Designing a minibinder against a putative pre-16S rRNA nuclease

An arginine on a loop near the N terminus stands out on this target, a bacterial putative pre-16S rRNA nuclease. Its long, positively charged side chain can offer salt bridges, hydrogen bonds and a surface to pack against.

The target sequence is: MGRVLALDWGRVRIGVALSDPTGSLASPYRTLSARPRETFLRELAGILREEEVELVLIGLPLHMNGSEGESAEAARALAAEVETLGVPVRLWDERLSSFTAESNLREAGRKPSRDKARVDRVAAAILLQEFLDSGES

The starting 66-residue minibinder is: MTPKEIAKEELRKVGVTNEKILKDMVSRPLTKEELAELVLDMGIVMAILMMMNPPTAERIPRGENQ

Predicted complex (target, then binder):
Amino acid sequence: MGRVLALDWGRVRIGVALSDPTGSLASPYRTLSARPRETFLRELAGILREEEVELVLIGLPLHMNGSEGESAEAARALAAEVETLGVPVRLWDERLSSFTAESNLREAGRKPSRDKARVDRVAAAILLQEFLDSGES
Amino acid sequence: MTPKEIAKEELRKVGVTNEKILKDMVSRPLTKEELAELVLDMGIVMAILMMMNPPTAERIPRGENQ
């Protein structure tokens, strides 16, 4: 498996994580502005090319009861746009792999400082690492 | 112990990380500031992952027998 990139979607910021070239270890990479969408897609396309990404993972934020809301619709719309960049895209259910850890991380980040961007990219890395550890191909 | 307390404690313990491994995470050269941020970010990730799955310490090959 080659390099995988993960996106943790938000209305204002999108957390980005990358795996190593063998797809074994995830790390936080960057936090990008979600708007303008055209600028975000251009920046993402540059990263995909520069890092030779082979798969994009996009977190699918679901309500705890499994229903989809506006955030899930936005994630699916983003996935459709990212697919036009020429790299396969996969939606990944955040509830099943890292939801509890992501929630606890966001609480921790709230308390000590203004590290919201770090929280976003760390959350993306947790999501990515759970995907890599799951053995999904 | 709360996840916040665990993350803070692990952050203090991750003082020096093998820079060579971290520089290989991305294709482009990293500045000293970018590397420092990566070390910090990875420390937080590792702390959270350990909190979620404590027996999962072997994700990076240890080279016990090369």

All structures here are computed models, and the binding outcomes are predictions drawn from them, not measurements. Each trial edits the incumbent, meaning the best design so far, and is compared with it.

If L40Y is applied to the binder, binding is predicted to stay flat. This puts a larger, aromatic side chain in helix 3, but the binder cannot be placed reliably on the target with either residue. The starting design remains the incumbent.

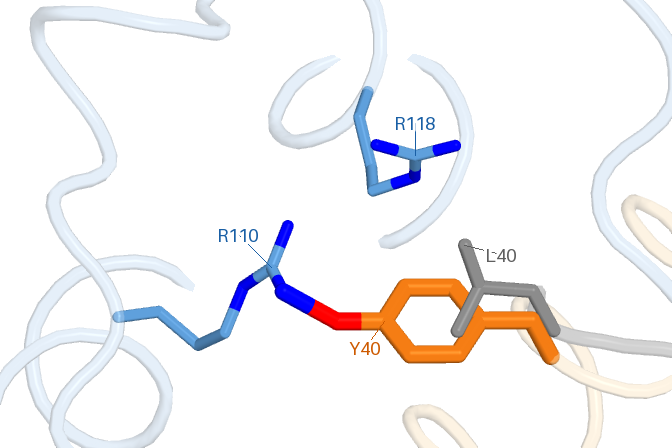
L40Y with target R110 and R118, showing the old side chain in gray, the new one in orange and target residues in blue. Only one of the repeated predictions is pictured each time, with dashes for its possible hydrogen bonds; the discussion ignores those that don't recur across predictions.

K4R: no real change in predicted binding. The edit keeps a positive charge in helix 1, and the binder's placement stays uncertain, so there are no contacts to interpret.

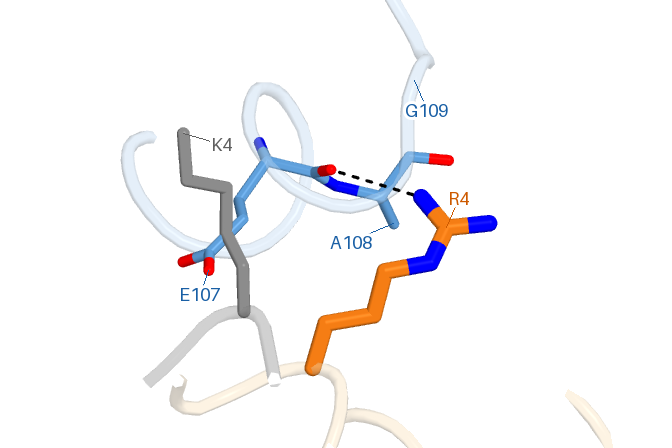
K4R with target E107, A108 and G109, the old binder overlaid on the new pose.

The binding outlook for L40A is likely negative in the prediction. Alanine removes most of this helix 3 side chain, but without a dependable pose, contacts cannot explain the decline. L40 stays.

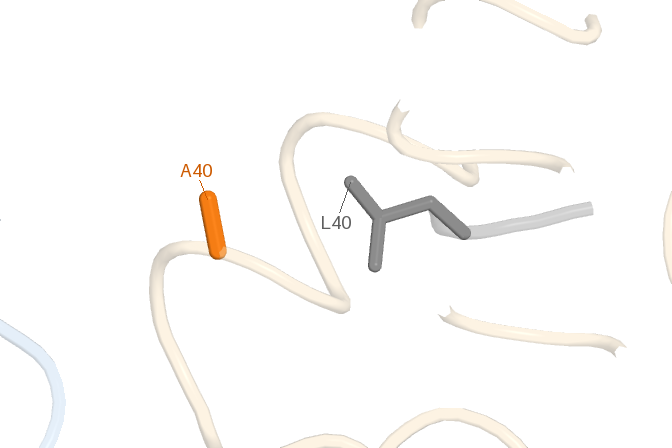
L40A, with the old binder overlaid on the new pose and no target residue close enough to draw.

If M25H is applied, binding is expected to stay about the same. A more polar ring replaces the flexible methionine in helix 2, and the binder still has no well-defined position on the target.

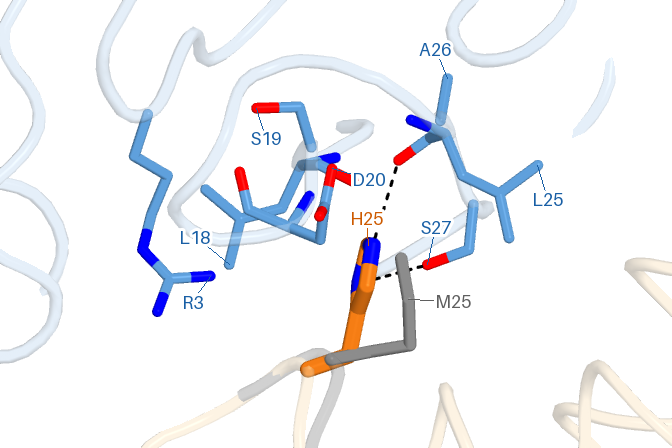
M25H with target residues including R3, D20, L25 and S27.

K8I: a far better predicted binder, and the new incumbent. The complex now has a defined pose, yet I8, in helix 1, makes no consistent contact with the target. Trading a charged lysine for a branched hydrocarbon may improve the binder's own packing and so organize its binding face, though that is an inference.

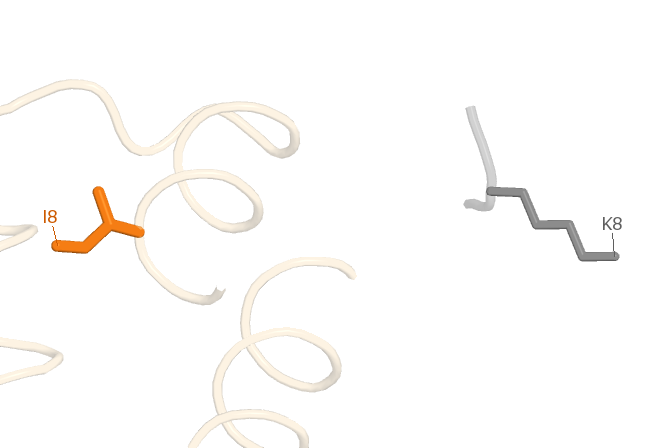
K8I, with the old binder overlaid on the new pose and no target residue close enough to draw.

For D24K, the predicted binding outlook is strongly negative. In the incumbent, D24 on helix 2 forms a salt bridge with target R3 and rests against target P21. Lysine keeps the proline contact but cannot pair with another positive residue. The pose shifts, and although binder V45 gains contact with target I126, that apparently does not make up for the lost bridge.

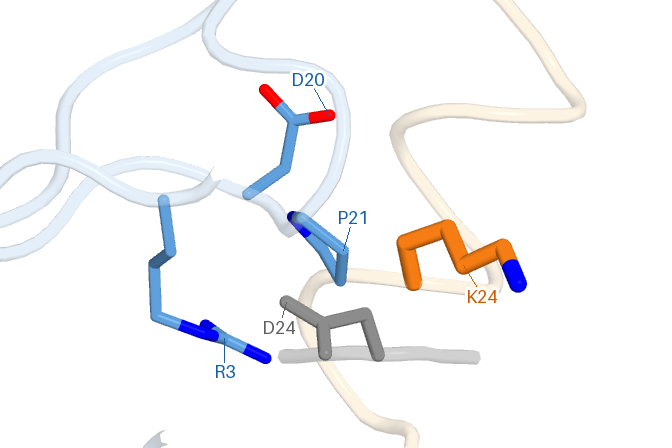
D24K with target R3, D20 and P21.

If E37R is applied, predicted binding drops sharply. E37, in helix 3, forms salt bridges with target R118 and R121. The replacement arginine lies against R121, bringing like charges together, and the binder moves. Turning attraction into repulsion is the likely cause, and E37 stays.

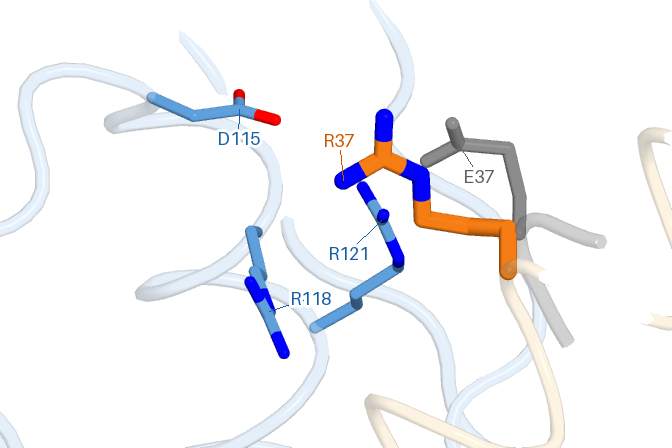
E37R with target D115, R118 and R121.

D24Y: a worse binder, as modelled. Tyrosine hydrogen-bonds to target R3 and lies against R3, D20 and P21, but it is neutral, so the salt bridge is gone. Elsewhere, binder R28 is no longer near the like charge of target R3, and binder M42 loses target P28. Broader local contact seems an incomplete substitute for the charge pair.

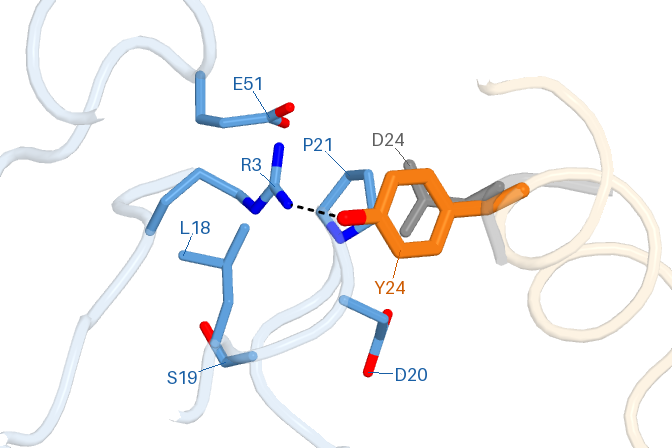
D24Y with target residues including R3, D20 and P21.

The computed binding outlook for L38V is positive, so it joins K8I in the incumbent. L38, in helix 3, only grazes target P28, and the shorter valine has no lasting target contact. Binder M42 also loses target P28, and binder I44 loses target L105. These losses do not explain the improvement.

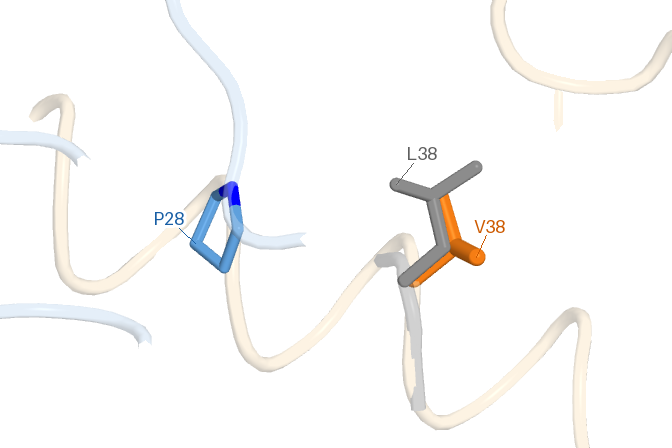
L38V with target P28.

If P61A is applied, binding is predicted to go up, and this edit is carried forward too. Neither residue at this helix 4 position steadily touches the target. Nearby, however, binder N53 and T56 gain hydrogen bonds to target D133, and T56 settles against target Q129, while binder M52 loses target E130. Proline lacks the backbone NH used in helical hydrogen bonding, so alanine may let this segment adopt a better-fitting shape.

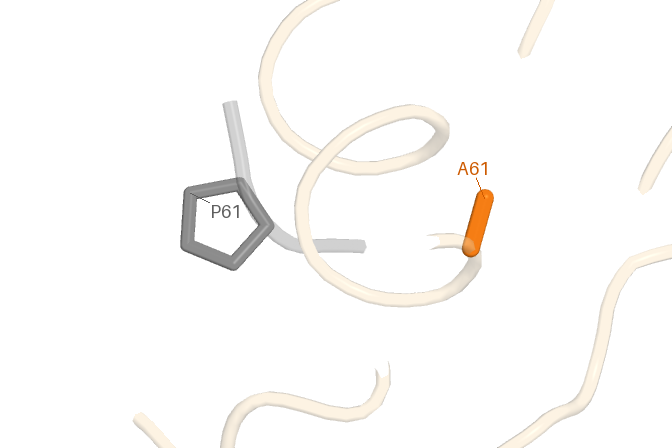
P61A, with the old binder overlaid on the new pose and no target residue close enough to draw.

R28E: a worse predicted binder. R28, on a binder loop, sits near the like charge of target R3, but it also leans on target Y29 and forms a salt bridge with target E51. Glutamate instead hydrogen-bonds to Y29 and pairs with target R30, while landing close to the target's acidic E50 and E51. That repulsion and the lost E51 bridge probably outweigh the gains, and R28 stays.

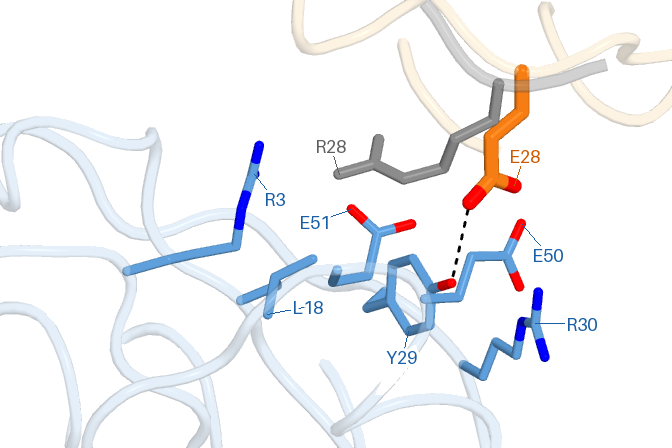
R28E with target residues including Y29, R30, E50 and E51.

For D24N, the modelled binding outlook is strongly negative. Asparagine is about the size of aspartate but uncharged. It gives up the bridge to target R3 and the contact with P21, and merely brushes target D20. Binder V16 and M42 also lose target L25, and binder I21 loses D20. This suggests that the charge pair helps hold the surrounding interface in place.

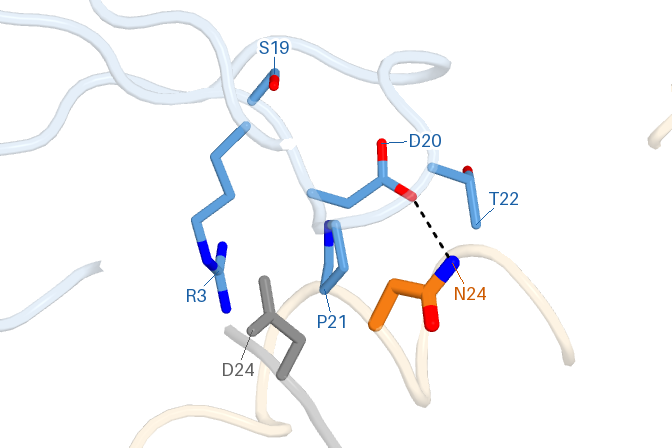
D24N with target residues including R3, D20 and P21.

If T56S is applied, binding is expected to go down. Serine keeps the hydrogen bond from helix 4 to target D133 but, lacking threonine's methyl group, no longer packs against Q129 and D133. Binder I60 picks up Q129, yet hydrogen bonds disappear between binder N53 and D133, and from binder R59 and Q66 to target S24. The methyl may help seat this whole polar network.

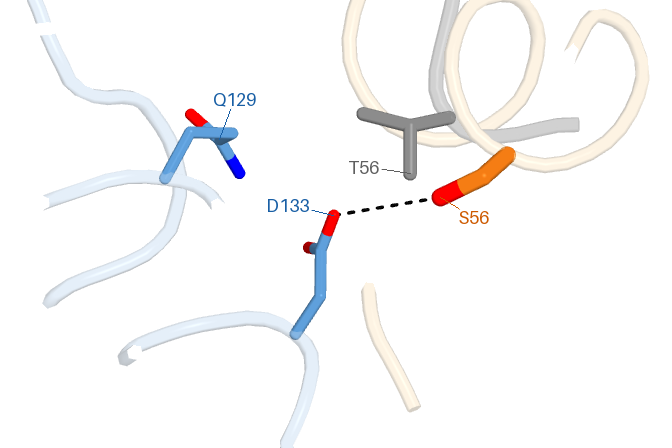
T56S with target Q129 and D133.

V14M: a worse binder in the prediction. This helix 1 position has no persistent target contact with either side chain, though binder Q66 loses its hydrogen bond to the backbone of target L132. The longer methionine might disturb the binder's internal packing, but the contacts show no direct cause.

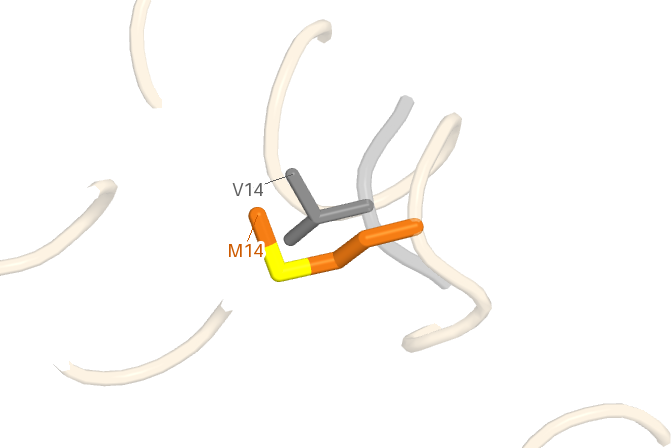
V14M, with no target residue close enough to draw.

The predicted binding outlook for Q66R is neutral. At the binder's C terminus, both residues touch target S24, hydrogen-bond to it through their own backbone, and bond to the backbone of target L132. Arginine gives up a hydrogen bond to target D133 and adds packing against L132. The trade appears roughly even, and the incumbent keeps Q66.

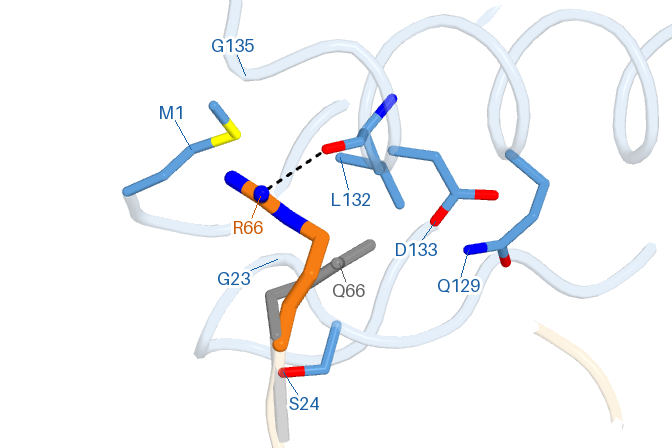
Q66R with target residues including S24, L132 and D133.

If D24P is applied, predicted binding falls steeply. Proline touches target D20 and makes a backbone hydrogen bond to target R3, but offers no salt bridge and may distort helix 2. Binder V16 and I21 lose target L25 and D20, respectively. Binder V26 gains target Y29, while binder R28 exchanges one positive neighbor, target R3, for another, R30. Lysine, tyrosine, asparagine and proline all fall short here, which points to the missing negative charge as the shared problem.

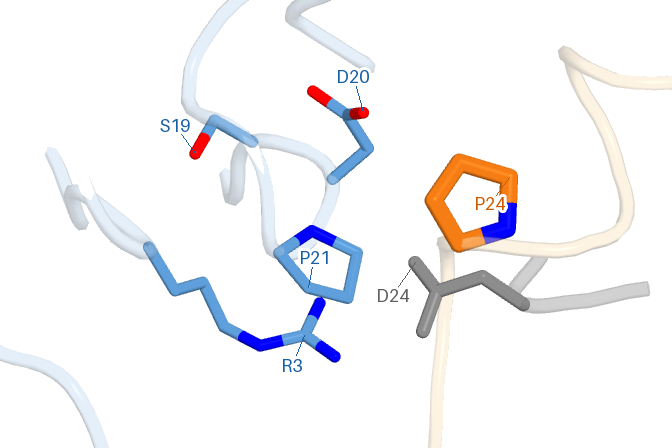
D24P with target R3, S19, D20 and P21.

The best design overall carries K8I, L38V and P61A. It is predicted to bind far better than the start, and its interface is modelled with confidence.

Its sequence is: MTPKEIAIEELRKVGVTNEKILKDMVSRPLTKEELAEVVLDMGIVMAILMMMNPPTAERIARGENQ

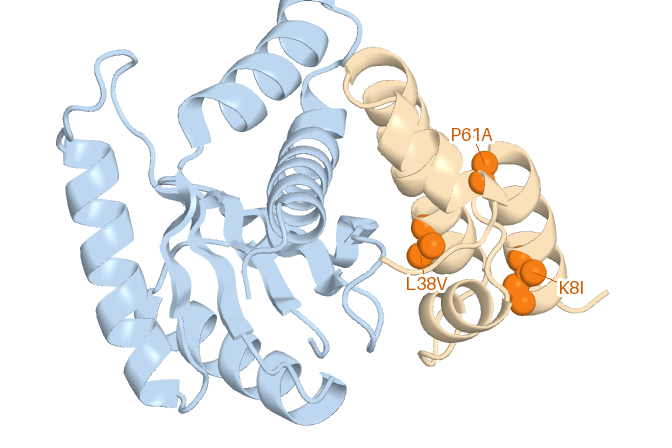
The whole final complex, with the target in pale blue, the binder in pale orange and side chains that differ from the start as orange spheres.

So what does this target want? The predictions favor acidic side chains facing its arginines: binder D24 for target R3, and binder E37 for target R118 and R121. Binder D41 bridges the same pair, though no edit tests it. At binder position 28, near target E50 and E51, arginine is favored over glutamate.

Hydrophobic side chains carry much of the remaining modelled interface, although their roles are read from the structure alone. Binder V16, I21, M42 and I60 gather around target L25, while binder I44, V45, I48 and L49 cover the target's V122 and I126 patch. Toward the C terminus, binder N53, T56, R59 and Q66 supply polar partners for target D133, with threonine preferred to serine at 56 and arginine tolerated at 66.

The predictions also favor I8, V38 and A61, none of which steadily touches the target, so positions that may shape the binder itself deserve attention. They argue against removing the charge at 24, reversing it at 28 or 37, lengthening V14 to methionine or, at least in the starting design, trimming L40 to alanine.